Scientist: This site on heat shock protein 15 from Pseudomonadota mixes acidic side chains, hydrophobic patches and exposed backbone. An antibody has to cover the greasy parts while compensating the polar groups for the water they lose.

The target sequence is MPSDVEAIRLDKWLWAARFYKTRSLASDAINGGKVHVNGQRTKAAKDIKIGTEITINKNGYTWHIAVTALTGQRRPAKEADLLYQETPESHNKRQHQIQAEREQKELLGFSGIDHKPNKKDRRLIHRFKHS

The starting antibody Fv is VH: QVQLQESGPGLVKPSETLSLTCTVSGFSIDTSQLHWVRQAPGKGLEWLGVITGSGSTFYNTPFTSRLTISVDTSKNQFSLKLSSVTAADTAVYYCARFSIILIDHWGQGTLVTVSS VL: EIVLTQSPDFQSVTPKEKVTITCRASQSVSDNLHWYQQKPDQSPKLLIKHASTLESGIPSRFSGSGSGTDFTLTINSLEAEDAATYYCQQQRRFPYTFGQGTKLEIK

Modelled complex:
């Protein structure tokens, strides 16, 4: 069954790919309109397949991704981004936003709130002090 | 345009480490997957493994103890190291880009011969 | 691991004839099956993606069909330039795998 899965639930896949810490959090985000499939609002039980396009809005950031692999098991952080491929436009926009927010904090002198990024963004941000 | 070019020594001695570099251009390395595939002379294609721009990897089962794939995004380079080589590792080695849900571009390939 | 078995291993073919190459997967790959052409001393070249979609720039005499476990590459009216080795490849799950190849020669 796991090796021949044609489709998997959206909430389970988002959890497996580490966009959310739990399936419940993934389901809440989907139902709250923070996750779209193929450009459309959807349900947590929506079946997705390889090639499905997903838009995720989380913590003020946006990911546009395509599913490249399916699994019913939560993947280690070092494997999670093998499950999808983000568009270059989405990646670049998010990195520009992160850099712009960092520069604003430096100009103002900061005691601001430290934002926890997704795994890909953590390497860039760890060079800066948490507050 | 998308370009991939493999480079490295063409001759490696048995028991040593085979080391190759793939230099890429024309696409976003940060959002892409780079795959390594090899082909022994007169034989079929063998998938070795994959790396993302963030350094996540998956290796084909026979190679998990010997293979290391790495990336240097500042140089637009991917690297392959295969340790403890034997004559069975003689092959043309390809790097290949994965775009969306398939491999769509291949390097020209580089022959590595393992011989005394 | 998903094993892809091609048939035939080798075929000598007269120009303008129809050629059929099959690929059987040991378990379902849905439509995540692609066909590559490799000429001597060249890199593989994508012909058919997602079982049946012709890649841009590939002659219309090439077509693909199938889903699940049974796939077919067809060359209608073979031309001399089609002498090559043909591989199916699955991208359903890691490790990715290739068929053993089908070598076509022109009589």
């Amino acid at each position: 069954m796991p090796s021949d899965v044609e489709a998997i639930r959206l909430d389970k896949w988002l959890w497996a790919a580490r966009f959310y810490k739990t399936r419940s959090l993934a389901s809440d985000a989907i139902n709250g309109g923070k996750v779209h499939v193929n450009g459309q609002r959807t349900k947590a039980a929506k079946d997705i397949k390889i090639g499905t396009e997903i838009t995720i809005n989380k913590n003020g950031y946006t990911w546009h991704i395509a599913v490249t692999a399916l699994t019913g098991q939560r993947r280690p952080a070092k494997e999670a981004d093998l499950l999808y491929q983000e568009t270059p436009e989405s990646h670049n926009k998010r990195q520009h936003q992160i850099q712009a927010e960092r520069e604003q904090k430096e100009l103002l002198g900061f005691s601001g709130i430290d934002h926890k990024p997704n795994k890909k963004d953590r390497r860039l941000i760890h060079r800066f002090k948490h507050s | 345009q998308v370009q991939l070019q493999e480079s490295g020594p063409g001759l490696v001695k048995p028991s040593e480490t085979l080391s190759l570099t793939c230099t890429v251009s024309g696409f976003s390395i940060d959002t892409s997957q780079l795959h390594w595939v090899r082909q022994a002379p007169g034989k079929g294609l063998e998938w070795l493994g994959v790396i993302t721009g963030s350094g996540s990897t998956f290796y084909n089962t026979p190679f998990t103890s010997r293979l290391t794939i790495s990336v240097d995004t500042s140089k637009n380079q991917f690297s392959l190291k295969l340790s403890s080589v034997t004559a069975a590792d003689t092959a043309v080695y390809y790097c290949a880009r994965f775009s969306i849900i398939l491999i769509d571009h291949w390097g020209q390939g580089t022959l590595v011969t393992v011989s005394s | 691991e998903i094993v892809l078995t091609q048939s035939p291993d080798f075929q000598s073919v007269t120009p303008k004839e129809k050629v059929t190459i099959t690929c059987r997967a040991s378990q379902s790959v849905s439509d995540n099956l692609h066909w590559y052409q490799q000429k001597p001393d060249q890199s593989p070249k994508l012909l058919i993606k997602h079982a049946s979609t012709l890649e841009s720039g590939i002659p219309s005499r090439f077509s693909g069909s199938g889903s699940g476990t049974d796939f077919t590459l067809t060359i209608n009216s073979l031309e001399a330039e089609d002498a090559a080795t043909y591989y199916c490849q699955q991208q359903r799950r890691f490790p990715y795998t290739f068929g053993q190849g089908t070598k076509l020669e022109i009589k």

Colleague: The structures and binding outcomes are all computational estimates, and none has been measured. Numbering is sequential along each chain, with H: and L: marking the antibody's heavy and light chains and target residues left unprefixed.

At the start, CDR-H2 hydrogen-bonds to Asp81 and rests against Leu82. CDR-H1 and CDR-H3 make backbone hydrogen bonds to Gln85, on a strand, while the light chain reaches Glu6, Ile50 and Leu82. Each mutant is built on the incumbent, the best design so far, and compared with it.

Scientist: What happens with H:p.Thr31Leu and H:p.Thr52Tyr?

Colleague: This mutant is far less likely to bind, by the model. H:Thr31 in CDR-H1 bonds through its backbone to Gln85 and touches Glu86 and His91, while H:Thr52 in CDR-H2 hydrogen-bonds to Asp81 and contacts Leu82. The mutant cannot be placed reliably on the target. The larger side chains may not fit, but either could be responsible.

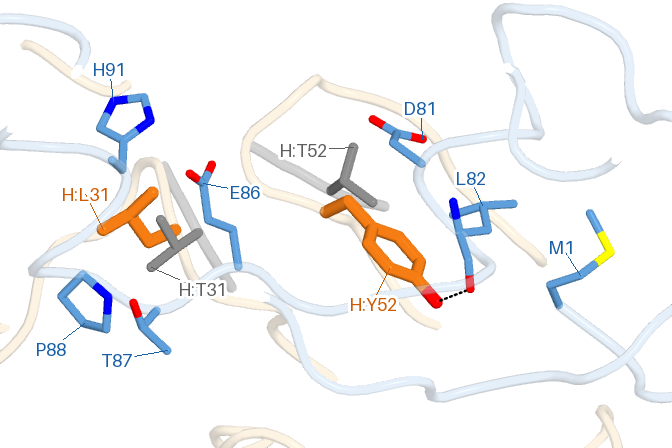
H:p.Thr31Leu and H:p.Thr52Tyr are shown with Asp81, Leu82, Glu86 and His91, with old side chains gray, new ones orange and target residues blue. Dashes in these pictures mark polar contacts in a single prediction; the description keeps to bonds found in a majority of the models.

Scientist: And L:p.Gln91Asn with L:p.Phe94Arg, in CDR-L3?

Colleague: The modelled interface improves, and this becomes the incumbent. L:Arg94 keeps the phenylalanine's contact with Leu82 and adds a hydrogen bond to its backbone, plausibly because arginine combines a hydrocarbon stem with a donor tip. L:Asn91, like the glutamine, only grazes the target. The pair prevails despite losing the salt bridge between L:Arg92 and Glu6.

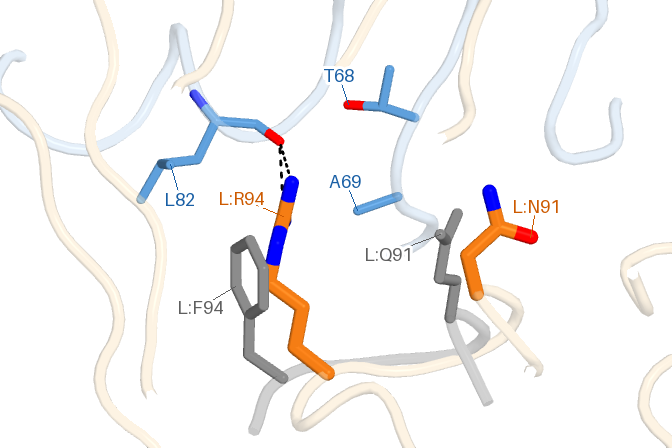
L:p.Phe94Arg and L:p.Gln91Asn appear with Thr68, Ala69 and Leu82.

Scientist: What about H:p.Thr52Pro and H:p.Ser54Gln?

Colleague: They are predicted to impair binding severely. Both original residues hydrogen-bond to Asp81, and no dependable arrangement emerges without them. Proline has no donor and glutamine holds its donor farther out, so the pair probably dismantles a close fit around the carboxylate.

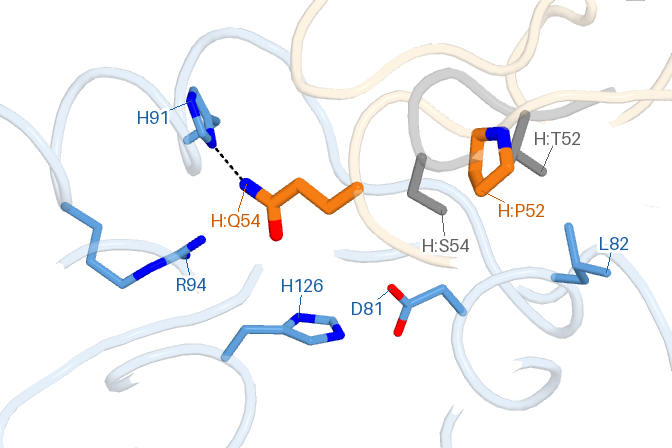
H:p.Thr52Pro and H:p.Ser54Gln are drawn with target residues including Asp81 and Leu82.

Scientist: In the same loop, what does H:p.Ser56Asp do?

Colleague: It is expected to reduce affinity sharply. H:Ser56 hydrogen-bonds to Asp81 and the Lys78 backbone and lies against Leu82. The mutant's binding geometry is uncertain, but swapping a hydroxyl for a negative charge beside Asp81 would likely turn attraction into repulsion.

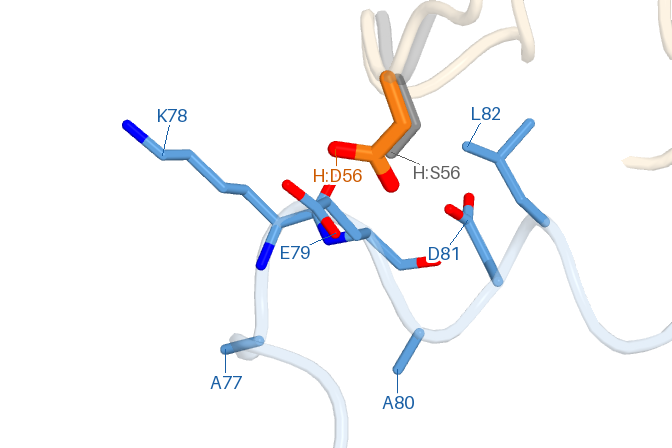
H:p.Ser56Asp is overlaid on the earlier design's pose, with Lys78, Asp81 and Leu82.

Scientist: How do H:p.Ser32Thr and H:p.Ser99Asp fare?

Colleague: Predicted binding is about the same, so the incumbent stays. These CDR-H1 and CDR-H3 positions only brush Gln85, before and after. Elsewhere, H:Gln33 gains hydrogen bonds to Thr68 and the Leu82 backbone, while H:Thr31 and H:Phe98 lose theirs to Gln85. The gains and losses may cancel.

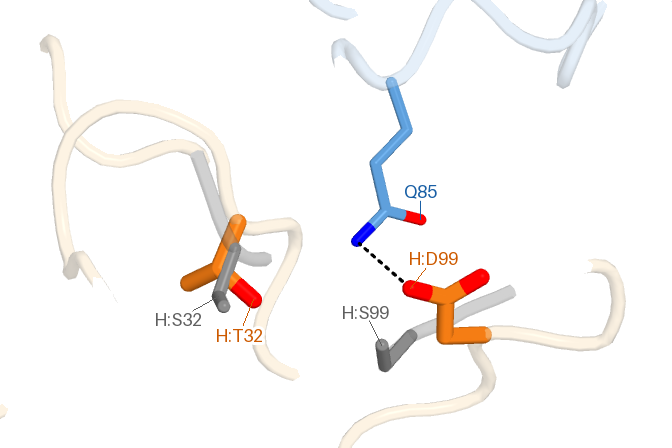
H:p.Ser99Asp and H:p.Ser32Thr are shown with Gln85.

Scientist: What of H:p.Ser99Ala with L:p.Ser28Asp?

Colleague: The modelled interaction gets weaker. H:Ala99 remains as marginal to Gln85 as the serine. In CDR-L1, L:Ser28 skims Ser3 in the incumbent, whereas L:Asp28 sits close to the similarly charged Glu6. Repulsion is a reasonable explanation, though the replacements are not separated.

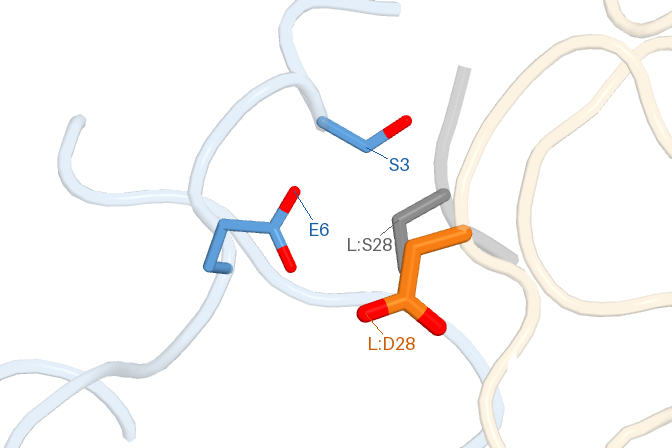
L:p.Ser28Asp appears with Ser3 and Glu6.

Scientist: And H:p.Ile101Leu with L:p.Arg93Lys?

Colleague: Expected affinity hardly moves, and neither is kept. The CDR-H3 leucine retains contact with Gly51 and trades Ile50 for Thr68. L:Arg93 forms salt bridges with Asp4 and Glu6, while the lysine finds no lasting partner. Those bridges may be worth little, or new contacts from H:Thr31 to Glu86 and Thr87 may compensate.

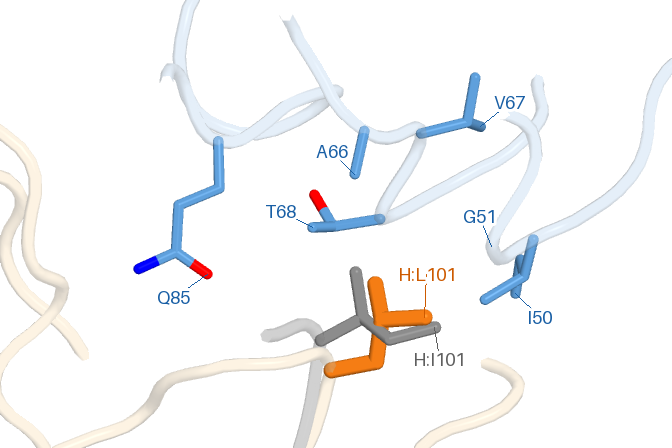
H:p.Ile101Leu is drawn with Ile50, Gly51 and Thr68.

Scientist: What follows from H:p.Ile100Phe and L:p.Arg92Gln?

Colleague: Together they are predicted to improve binding, and both are carried forward. H:Phe100 in CDR-H3 keeps the isoleucine's backbone hydrogen bond to Gln85. L:Gln92, like the arginine, makes only glancing contact around Ile50 and Leu70, and H:Ile101 loses its packing against Ile50. These contacts do not explain the gain.

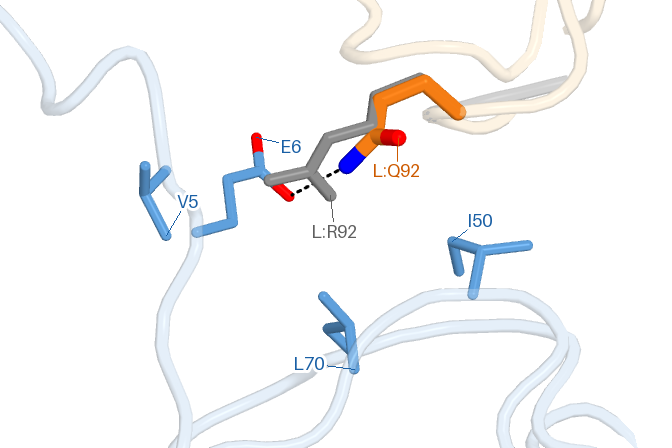
L:p.Arg92Gln is shown with Val5, Glu6, Ile50 and Leu70.

Scientist: How about H:p.Gln33Leu with H:p.Phe100Ile?

Colleague: By the model, binding becomes much less likely. H:Gln33 in CDR-H1 lightly touches Thr68, Asp81, Leu82, Tyr84 and Gln85, and H:Phe100 bonds to Gln85. The mutant has no trustworthy placement. Losing a polar group so centrally could be costly, as could losing the ring.

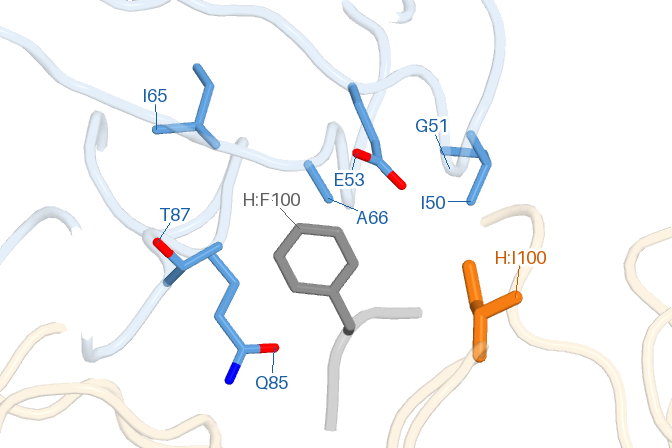
H:p.Phe100Ile is overlaid on the earlier design's pose, with Ala66, Gln85 and Thr87.

Scientist: What does L:p.Ser30Ile do?

Colleague: It leaves the modelled interaction essentially unchanged and is not adopted. The CDR-L1 serine has no persistent contact in the incumbent, while isoleucine leans on Glu6. A hydrocarbon against a charged residue presumably earns little.

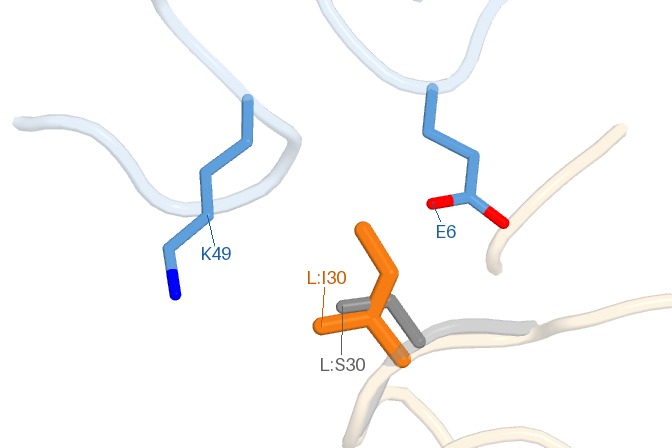
L:p.Ser30Ile appears with Glu6 and Lys49.

Scientist: And nearby, L:p.Asn32Tyr?

Colleague: The modelled interface deteriorates greatly. L:Asn32 rests against Ile50, and tyrosine keeps that contact while adding a hydrogen bond to the Ile50 backbone. The contacts therefore do not account for the loss, although the ring may be hard to accommodate. An extra hydrogen bond does not guarantee a better design.

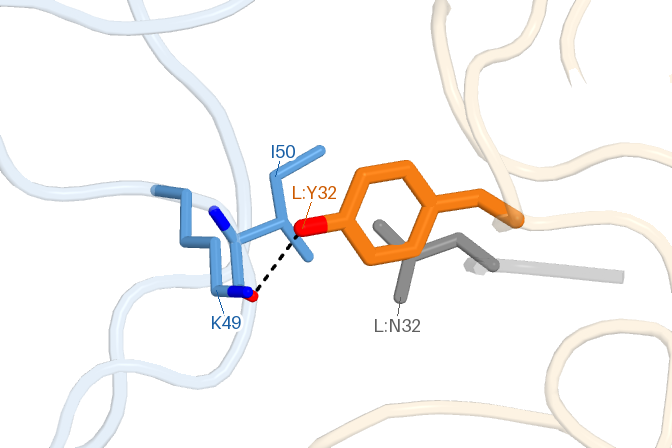
L:p.Asn32Tyr is drawn with Lys49 and Ile50.

Scientist: What about H:p.Asp30Leu, in CDR-H1?

Colleague: That replacement is expected to enhance affinity, and it joins the incumbent. Leucine touches His91 less than the aspartate does, but other contacts appear: H:Ser28 meets Pro88, H:Gln33 hydrogen-bonds to Thr68, and H:Phe100 settles against Gln85. The benefit may be indirect, through a better seated loop or less negative charge facing an acidic site.

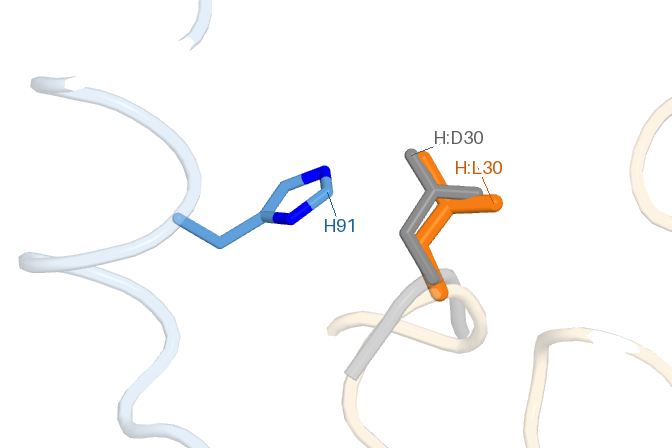
H:p.Asp30Leu is shown with His91.

Scientist: How do H:p.Phe98Gln and L:p.Arg94Phe compare?

Colleague: They weaken the modelled interaction. H:Gln98 keeps the backbone bond to Gln85 and adds further hydrogen bonding there, but gives up the ring's contact with Thr68. L:Phe94 lies against Ala69, without arginine's hold on Leu82. Either loss could matter, as could H:Phe100 no longer packing against Gln85 and Thr87.

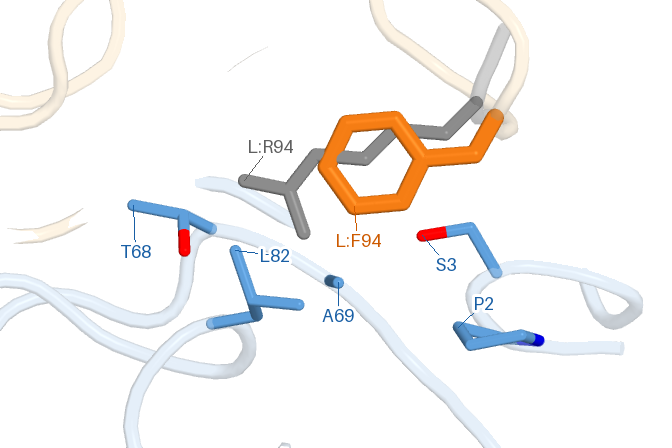
L:p.Arg94Phe appears with Thr68, Ala69 and Leu82.

Scientist: What happens with H:p.Phe100Ile and L:p.Gln92Arg?

Colleague: Restoring these starting residues is predicted to impair binding greatly. In the incumbent, H:Phe100 covers Ala66, Gln85 and Thr87 and bonds through its backbone to Gln85, whereas isoleucine retains only Ala66. L:Gln92 hydrogen-bonds to the Val5 backbone, while arginine merely skirts the target. H:Thr31 also loses its bond to Gln85, and L:Ser28 its bond to Glu6. This supports the phenylalanine and glutamine as a pair, without dividing the credit.

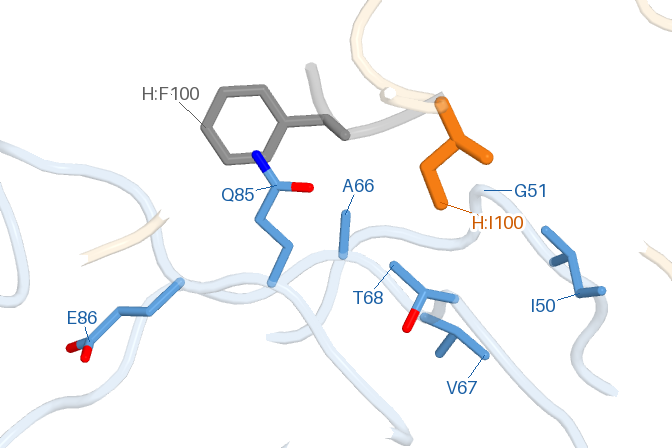
H:p.Phe100Ile is drawn with Ala66, Thr68 and Gln85.

Scientist: And H:p.Ser54Val?

Colleague: The mutant is about as likely to bind, by the model, so serine stays. Valine gives up the hydrogen bond to Asp81 and scarcely reaches it. That bond seems dispensable, perhaps because H:Thr52 and H:Ser56 remain to satisfy the carboxylate.

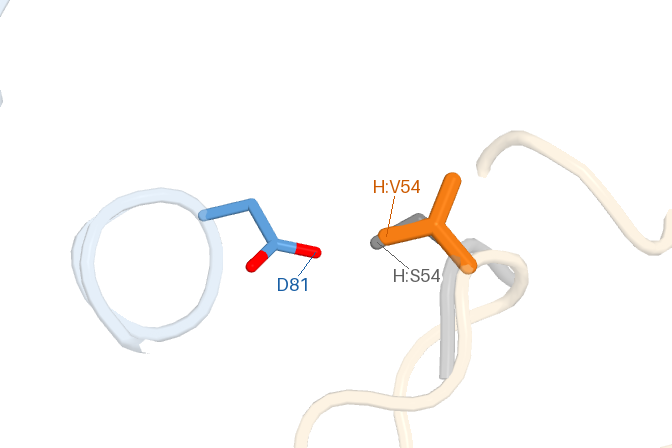
H:p.Ser54Val is shown with Asp81.

Scientist: What of H:p.Thr31Ser with L:p.Arg94Leu?

Colleague: The modelled interaction gets much weaker. H:Ser31 preserves the backbone bond to Gln85 and the Pro88 contact but, lacking threonine's methyl, no longer packs against His91. L:Leu94 touches Met1 instead of Leu82, and its side chain cannot donate a hydrogen bond. H:Gln33 also loses its bonds to Thr68 and the Tyr84 backbone, suggesting that the pair unsettles the middle of the interface.

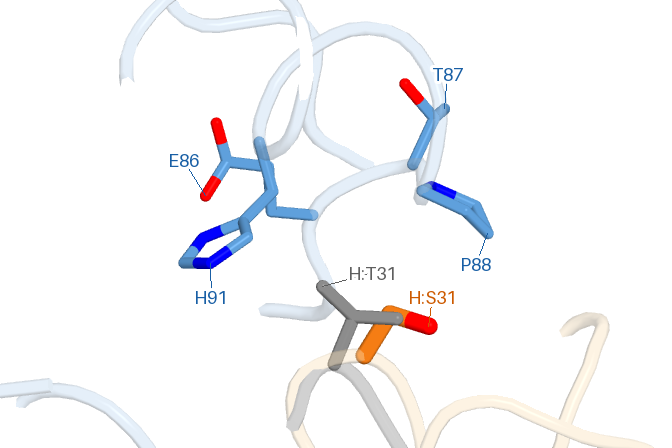
H:p.Thr31Ser appears with Glu86, Thr87, Pro88 and His91.

Scientist: Which design is best overall?

Colleague: It is the one carrying H:p.Asp30Leu, H:p.Ile100Phe, L:p.Gln91Asn, L:p.Arg92Gln and L:p.Phe94Arg. It is predicted to bind far better than the start, with a confidently modelled interface.

Its sequence is VH: QVQLQESGPGLVKPSETLSLTCTVSGFSILTSQLHWVRQAPGKGLEWLGVITGSGSTFYNTPFTSRLTISVDTSKNQFSLKLSSVTAADTAVYYCARFSFILIDHWGQGTLVTVSS VL: EIVLTQSPDFQSVTPKEKVTITCRASQSVSDNLHWYQQKPDQSPKLLIKHASTLESGIPSRFSGSGSGTDFTLTINSLEAEDAATYYCQQNQRRPYTFGQGTKLEIK

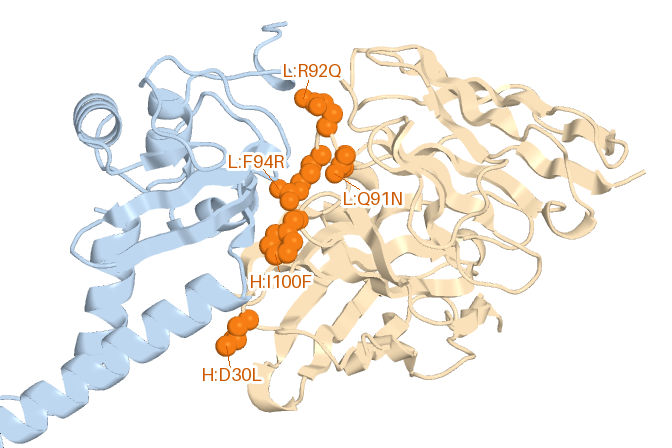
The whole final complex has the target in pale blue and the binder in pale orange, with side chains that differ from the start as orange spheres.

Scientist: So what does this target want from a binder?

Colleague: The predictions favor small hydroxyl side chains facing Asp81 and Leu82, most clearly H:Ser56 and probably H:Thr52, while H:Ser54 can give way to valine. They favor backbone hydrogen bonds to Gln85 from H:Thr31, H:Phe98 and H:Phe100, with the rings covering Thr68, Ala66 and Thr87. They also favor donors that reach the target's backbone: L:Arg94 to Leu82, H:Gln33 to Tyr84 and L:Gln92 to Val5. Most of these preferences rest on paired replacements, although the advantage of H:Leu30 over aspartate stands alone.

The predictions argue against placing acidic side chains beside Asp81 or Glu6, replacing H:Thr52 with tyrosine or proline, and enlarging L:Asn32 to tyrosine.